# Refining a helical minibinder against an EthD family reductase

The binder covers a mixed surface on an EthD family reductase from unclassified Halobacteriales: a helical stretch with hydrophobic and acidic side chains, plus neighboring loops and strands.

Target sequence: MIKAVFHLDRKEGTDQSEFERYWQEDHAPIASEGVPGLLKYTISFPADVESAPFDGMAQLYFEDEAAAEEGLASEAMEEAVADVPNFADPDSVVDVVVEEHVQVDRT

Starting binder sequence: SIFRYFRQLFKLMFQALKNPDPEKAERYREAFKEFFRELRREMRELRARGEDSEASRAEVYERVFYRLYQRLAEQ

Co-folded model of the target and the binder:
Amino acid sequence: MIKAVFHLDRKEGTDQSEFERYWQEDHAPIASEGVPGLLKYTISFPADVESAPFDGMAQLYFEDEAAAEEGLASEAMEEAVADVPNFADPDSVVDVVVEEHVQVDRT
Amino acid sequence: SIFRYFRQLFKLMFQALKNPDPEKAERYREAFKEFFRELRREMRELRARGEDSEASRAEVYERVFYRLYQRLAEQ
């Protein structure tokens, strides 16, 4: 499983609840509805924002490297990136593509 | 791996999105759209020829990034 992982901070002048609302309601559908090969999309928020090193994290799941390449090069991904300044600080974005190695899964 | 190109791409895109000049920001958006169109087209052609190797993909990325940098410099 290949994941594109992003973490970022909210835009100046917004509180955490507004940041969480916009991401889930207005931003996330761009990728969840349009990115080809996207198997799972999770958004995670810190349990304690004040002590956290970031305000939110996205994980986009793909079957393999070829699927991740196609998804990340998609028009929907381009549109999703362009929407980020509406709710987040573009300078705060950290991104990485990782290979996931599951150690246990009891879900 | 080819994912270093996506890290570079996202860095450029987020830097361009900070630009307070709306006209320059619009020209950057058009340059990125053209990059994605070219990348998708060239990768489809590469796969249709049966040449989908890591080396061949890297060559595509190098060419398409070269054109992106040219477009950004012209702005």
């Amino acid at each position: 499983m290949i994941k594109a992982v992003f973490h970022l901070d909210r835009k100046e002048g917004t509180d955490q609840s507004e940041f969480e609302r916009y991401w889930q309601e207005d931003h996330a559908p761009i990728a969840s509805e349009g990115v080809p090969g996207l198997l799972k999309y999770t958004i995670s928020f810190p349990a304690d924002v004040e002590s956290a090193p970031f305000d939110g994290m996205a994980q986009l799941y793909f079957e393999d490297e070829a699927a991740a390449e196609e998804g990340l090069a998609s028009e929907a991904m381009e549109e999703a990136v362009a929407d980020v300044p509406n709710f987040a600080d573009p300078d705060s974005v950290v991104d990485v593509v990782v290979e996931e190695h599951v150690q246990v899964d009891r879900t | 791996s080819i994912f270093r190109y996506f890290r570079q791409l996202f860095k450029l895109m987020f830097q361009a999105l900070k630009n307070p000049d709306p006209e320059k920001a619009e020209r950057y958006r058009e340059a990125f759209k053209e990059f994605f169109r070219e990348l998708r087209r060239e990768m489809r052609e590469l796969r249709a020829r049966g040449e989908d190797s890591e080396a061949s993909r890297a060559e595509v990325y190098e060419r398409v990034f070269y054109r992106l940098y040219q477009r950004l410099a012209e702005q």

The 75-residue binder lays its first helix across this surface, with its other two helices contributing at the edge. All structures and binding changes here come from a computational model's assessment of predicted interfaces, not from measurement. Each round starts from the best design so far and is compared with it.

## 1. Positions 10, 14 and 37

Changing phenylalanine 10 to methionine, phenylalanine 14 to tyrosine and arginine 37 to alanine gives a much poorer predicted binder. On the first helix, Met10 loses the ring's contacts with target Phe6, Leu72 and Met77, while Tyr14 adds a hydrogen bond to the target's Val81 backbone. Position 37 has no steady contact either way. The cost cannot be assigned to any one replacement.

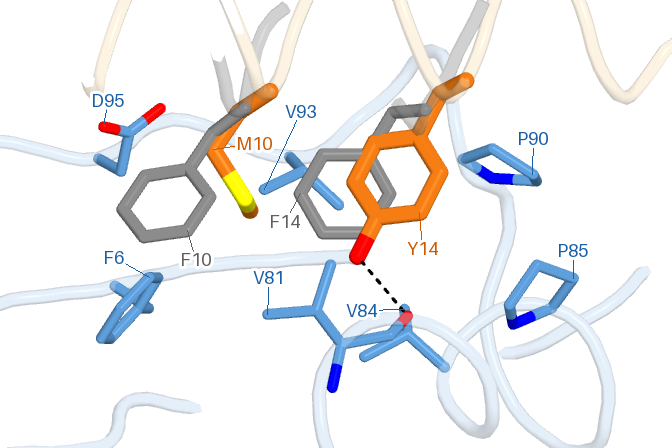
Phenylalanine 10 to methionine and phenylalanine 14 to tyrosine near target Phe6, Val81 and Pro90, with old side chains gray, new ones orange and target residues blue. In every panel, a dashed line is a polar contact in that particular model; the text counts only contacts that most of the models share.

## 2. Position 17

Replacing leucine 17 with arginine is predicted to impair binding severely. Leu17, late in the first helix, rests on target Val81, Ala82 and Pro85. The variant has no reliable pose; a long, charged side chain may be hard to accommodate there.

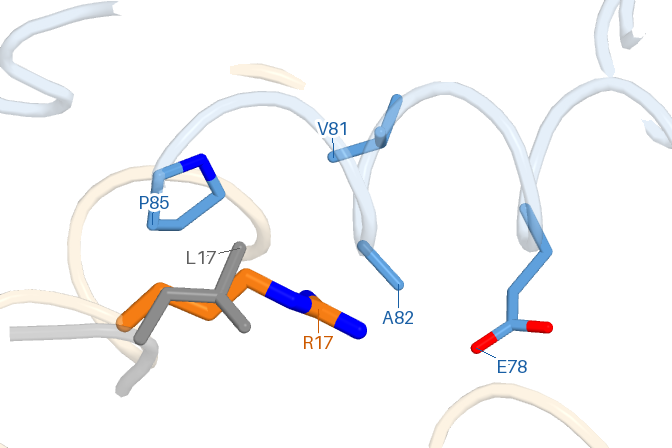
Leucine 17 to arginine beside target Val81, Ala82 and Pro85.

## 3. Position 32

With phenylalanine 32 changed to methionine, the design scores far below the start. This second-helix residue only grazes target Glu78, and methionine makes no steady contact, so direct contacts explain little. The ring may support the binder's own fold.

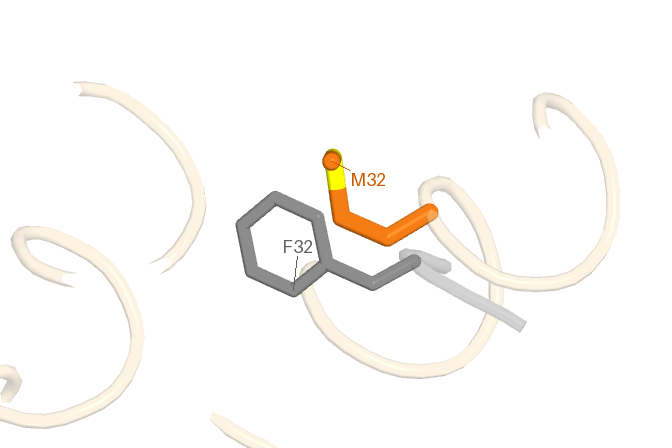
Phenylalanine 32 to methionine, with no target residue close enough to draw.

## 4. Position 10

Phenylalanine 10 to methionine, now alone, is predicted to bind worse. Methionine keeps target Val81 and Asp95 but loses Phe6, Leu72 and Met77. A flexible chain probably fills this hydrophobic patch less well than a broad, flat ring.

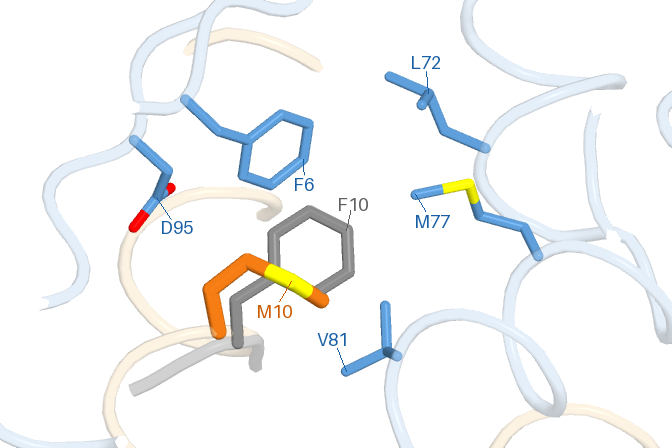
Phenylalanine 10 to methionine among target Phe6, Leu72, Met77, Val81 and Asp95.

## 5. Position 36

Changing phenylalanine 36 to leucine makes a far poorer predicted binder. From the second helix, Phe36 lies against target Ala73 and Glu78. The variant cannot be placed with confidence, perhaps because leucine is too small to span that gap.

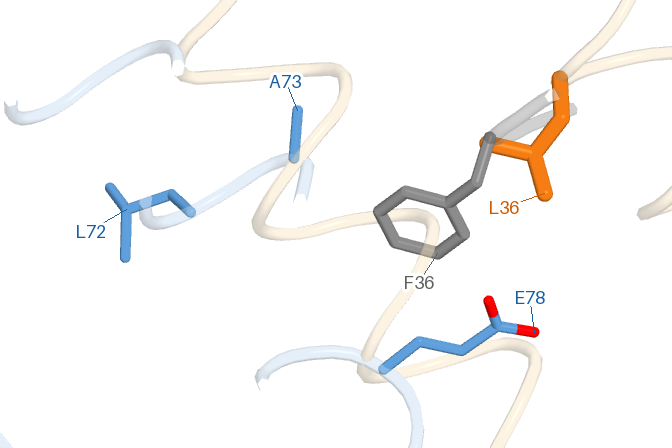
Phenylalanine 36 to leucine, overlaid on the earlier pose near target Leu72, Ala73 and Glu78.

## 6. Position 13

Methionine 13 to isoleucine is predicted to improve binding. Both side chains touch target Val81 from the first helix, but the stiffer, branched isoleucine may fit more snugly. Elsewhere, binder Arg40 gains a salt bridge with target Glu78, while binder Lys33 loses its packing there. Ile13 is carried forward.

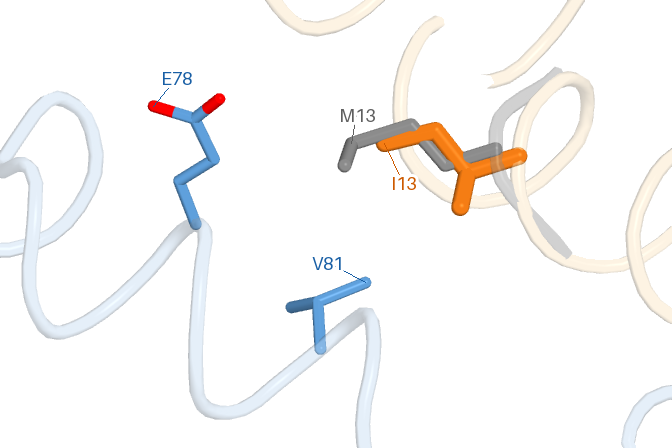
Methionine 13 to isoleucine beside target Glu78 and Val81.

## 7. Positions 3, 10 and 43

Together, phenylalanine 3 to leucine, phenylalanine 10 to methionine and methionine 43 to leucine score far below the best design so far. Leu3, near the start of the first helix, loses target Ala68, Glu69 and Leu72, and Met10 loses target Phe6 and Leu72. Leu43 settles against target Glu69, apparently too little to offset the missing rings.

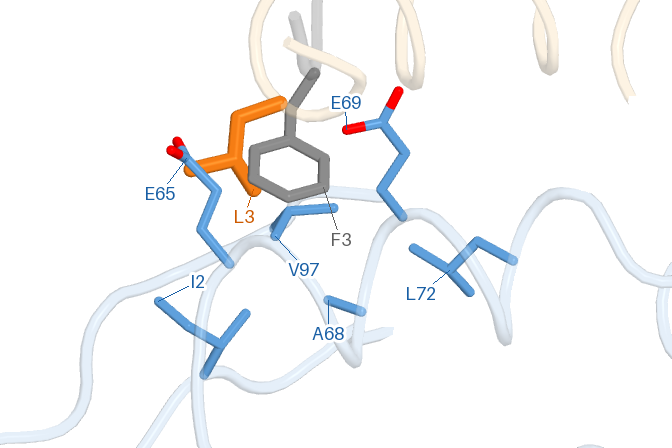
Phenylalanine 3 to leucine near target Glu65, Ala68, Glu69, Leu72 and Val97.

## 8. Position 3

On its own, phenylalanine 3 to leucine is predicted to weaken binding. Leucine retains most of the ring's partners and adds target Ile2, but no longer reaches target Leu72. Hydrophobic character alone seems insufficient without the ring's reach.

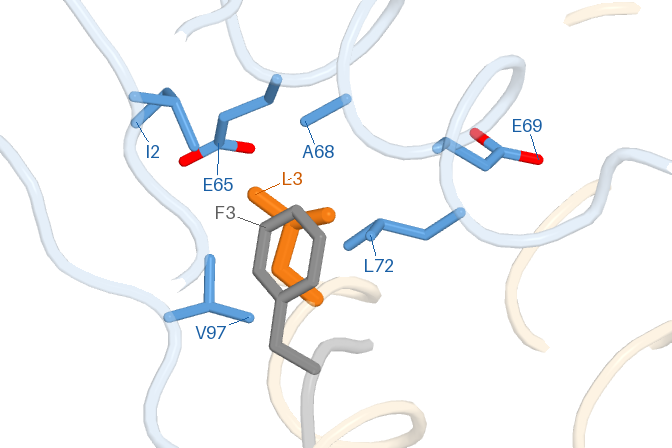
Phenylalanine 3 to leucine among target Ile2, Ala68, Leu72 and Val97.

## 9. Position 14

The design with phenylalanine 14 changed to histidine is predicted to bind much worse. Phe14 sits among target Val81, Val84, Pro90 and Val93, and the variant has no dependable pose. A smaller, polar ring is likely a poor match for these nonpolar neighbors.

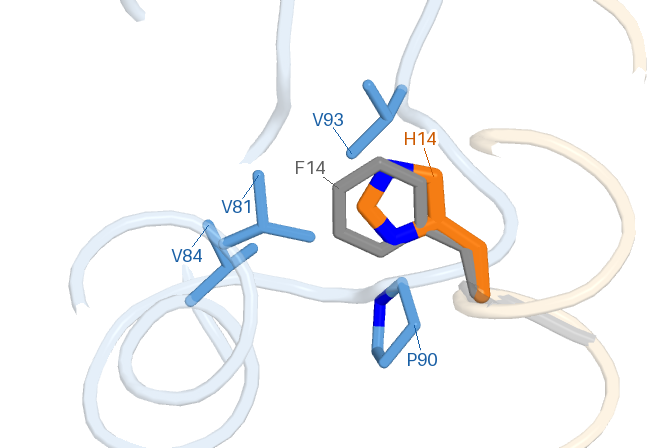
Phenylalanine 14 to histidine among target Val81, Val84, Pro90 and Val93.

## 10. Positions 33, 43 and 54

Combining lysine 33 to arginine, methionine 43 to leucine and glutamate 54 to alanine yields a better predicted binder. On the second helix, Leu43 packs against target Glu69, which methionine only brushed, while position 33 still just skims target Glu78. Position 54, on the third helix, has no steady contact. Binder Arg7 also gains a hydrogen bond to the target's Asp95 backbone. All three replacements are kept, though their separate contributions are unknown.

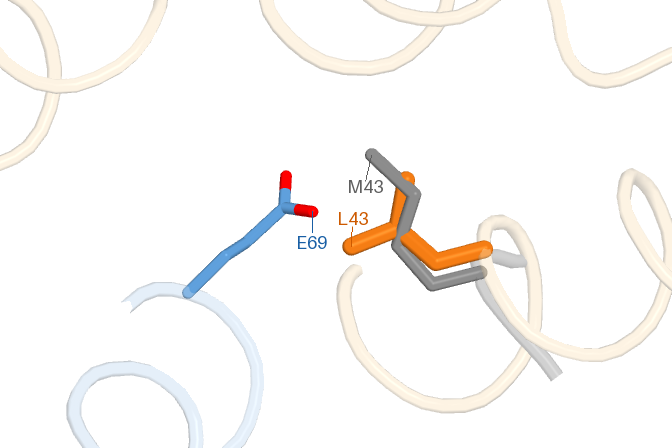
Methionine 43 to leucine beside target Glu69.

## 11. Position 10

In this new background, phenylalanine 10 to methionine scores far below the best design so far. Methionine touches target Val81 and picks up Asp95, but again loses target Phe6, suggesting that the ring-to-ring contact matters.

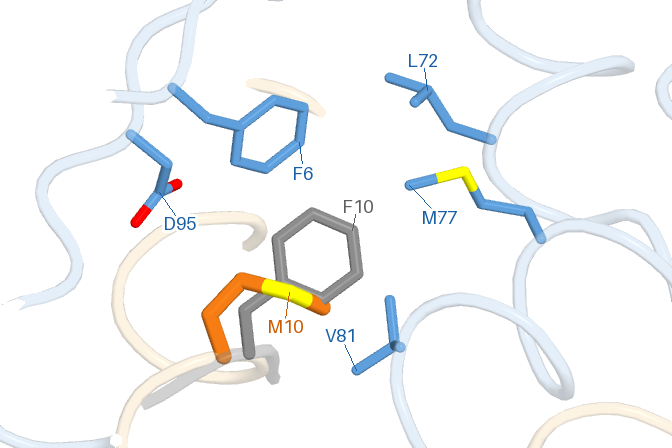
Phenylalanine 10 to methionine near target Phe6, Val81 and Asp95.

## 12. Position 3

Phenylalanine 3 to leucine is now predicted to impair binding sharply. Leucine holds target Glu65 and Val97 but gives up Ala68, Glu69 and Leu72. The wider loss of packing may explain the larger penalty than in round 8.

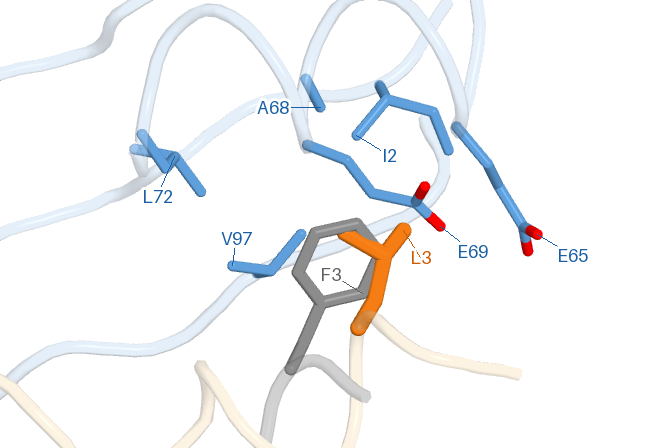
Phenylalanine 3 to leucine near target Glu65, Ala68, Glu69, Leu72 and Val97.

## 13. Position 18

Replacing lysine 18 with isoleucine produces a much poorer predicted binder. At the end of the first helix, lysine touches target Pro90 and forms a salt bridge with Asp91. Isoleucine keeps only the proline contact, so the lost charge pairing is the likely cause.

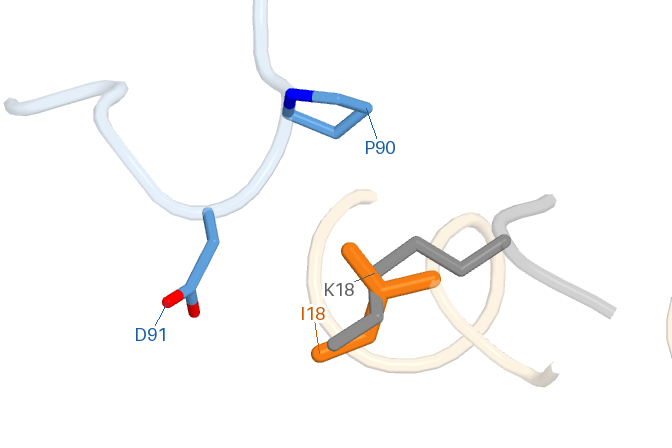
Lysine 18 to isoleucine beside target Pro90 and Asp91.

## 14. Position 10

With phenylalanine 10 changed to isoleucine, the design is predicted to bind far worse. Like methionine, isoleucine touches target Val81 and Asp95 but misses target Phe6. Neither a flexible nor a branched chain seems able to stand in for the ring.

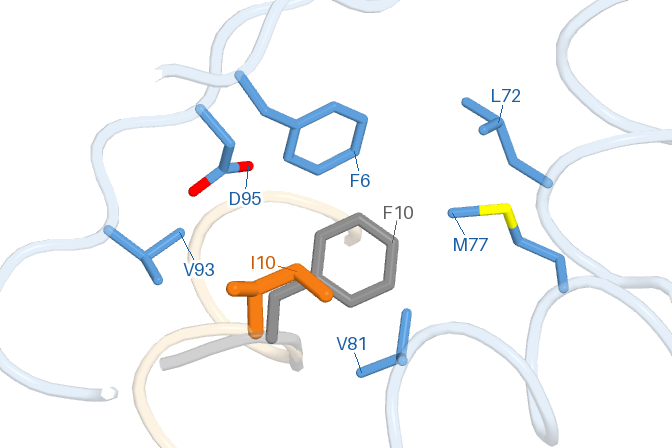
Phenylalanine 10 to isoleucine near target Phe6, Val81 and Asp95.

## 15. Positions 7, 14 and 61

Arginine 7 to tyrosine, phenylalanine 14 to isoleucine and tyrosine 61 to phenylalanine together score well below the best design so far. Tyr7 loses the hydrogen bond to the target's Asp95 backbone. On the third helix, Phe61 lacks the hydroxyl that bonded to target Glu69. Ile14 keeps the ring's partners, though possibly with a looser fit. Any of these could contribute.

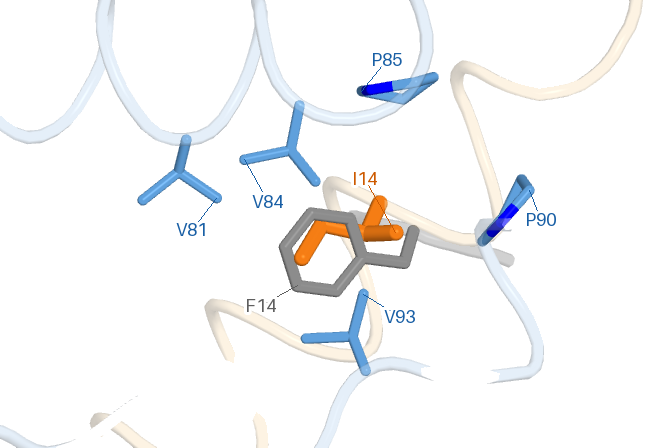
Phenylalanine 14 to isoleucine among target Val81, Val84, Pro90 and Val93.

## 16. Position 17

Changing leucine 17 to glutamine is predicted to improve binding. Glutamine gives up target Ala82, keeps Pro85, reaches Pro90 and hydrogen-bonds to the Val81 backbone. Unlike arginine, its shorter, neutral side chain appears to fit while supplying a polar partner. Binder Lys18 gains a salt bridge with target Asp89, although binder Arg7 and Leu43 lose their round 10 contacts. Gln17 is carried forward.

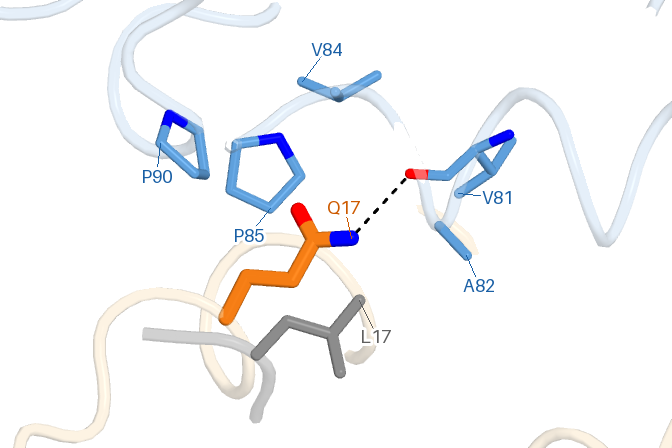
Leucine 17 to glutamine near target Val81, Ala82, Pro85 and Pro90.

## 17. Positions 10, 33 and 36

A variant changing phenylalanine 10 to tyrosine, arginine 33 to lysine and phenylalanine 36 to arginine is a far poorer predicted binder. No trustworthy pose emerges. Adding a hydroxyl at the hydrophobic patch or putting a charge against target Ala73 could be responsible, but the effects cannot be separated.

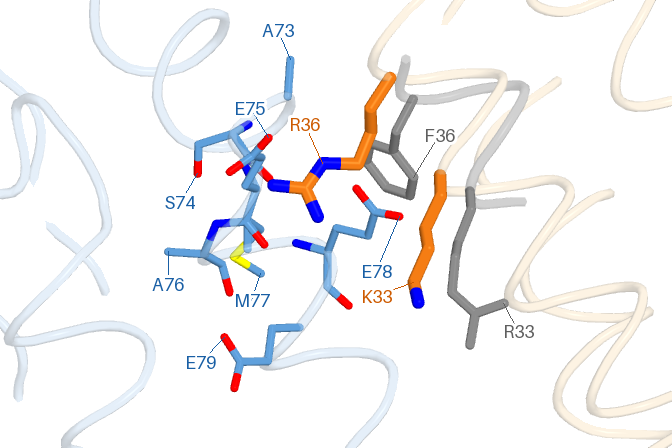
Phenylalanine 36 to arginine and arginine 33 to lysine, overlaid on the earlier pose near target Ala73, Glu75 and Glu78.

## 18. Positions 3, 6 and 40

Changing phenylalanine 3 to glutamate, phenylalanine 6 to tyrosine and arginine 40 to tyrosine is predicted to impair binding greatly. The pose is uncertain, leaving only inferences. Glu3 would bring negative charge near target Glu65, and Tyr6 would add polarity beside target Leu72 and Ala73. Tyr40 cannot reproduce arginine's salt bridge with target Glu78.

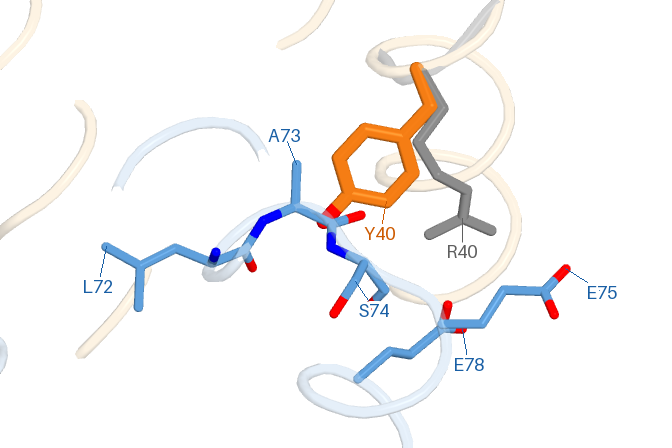
Arginine 40 to tyrosine, overlaid on the earlier pose near target Ala73, Ser74, Glu75 and Glu78.

## What this target wants from a binder

The best design comes from round 16 and carries Ile13, Gln17, Arg33, Leu43 and Ala54. It is predicted to bind far better than the start, with a confidently modelled interface.

Final binder sequence: SIFRYFRQLFKLIFQAQKNPDPEKAERYREAFREFFRELRRELRELRARGEDSAASRAEVYERVFYRLYQRLAEQ

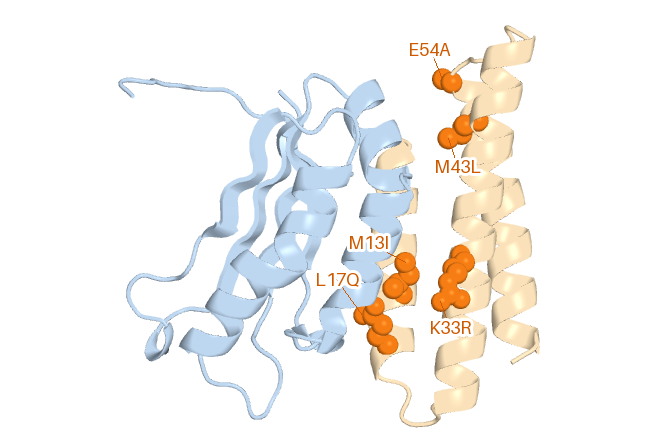
The final complex, with the target pale blue, the binder pale orange and side chains that differ from the start as orange spheres.

The predictions favor a row of phenylalanines on the binder's first helix: Phe3 reaching target Leu72, Phe10 meeting target Phe6, and Phe14 among the target's valines and Pro90. Binder Phe6 also joins this row, but is never tested alone. Beside them, the preference is for branched, hydrophobic Ile13 against target Val81 and neutral Gln17 bonding to that residue's backbone. The second helix does best keeping Phe36, and also Phe32 despite its scant target contact.

Around this core, the predictions favor partners for the target's acids: Lys18 for Asp89 and Asp91 and, on evidence only from combined replacements, Arg40 for Glu78 and Tyr61 for Glu69. They argue against swapping these phenylalanines for smaller or more polar side chains, placing arginine at position 17, or removing the positive charge at position 18.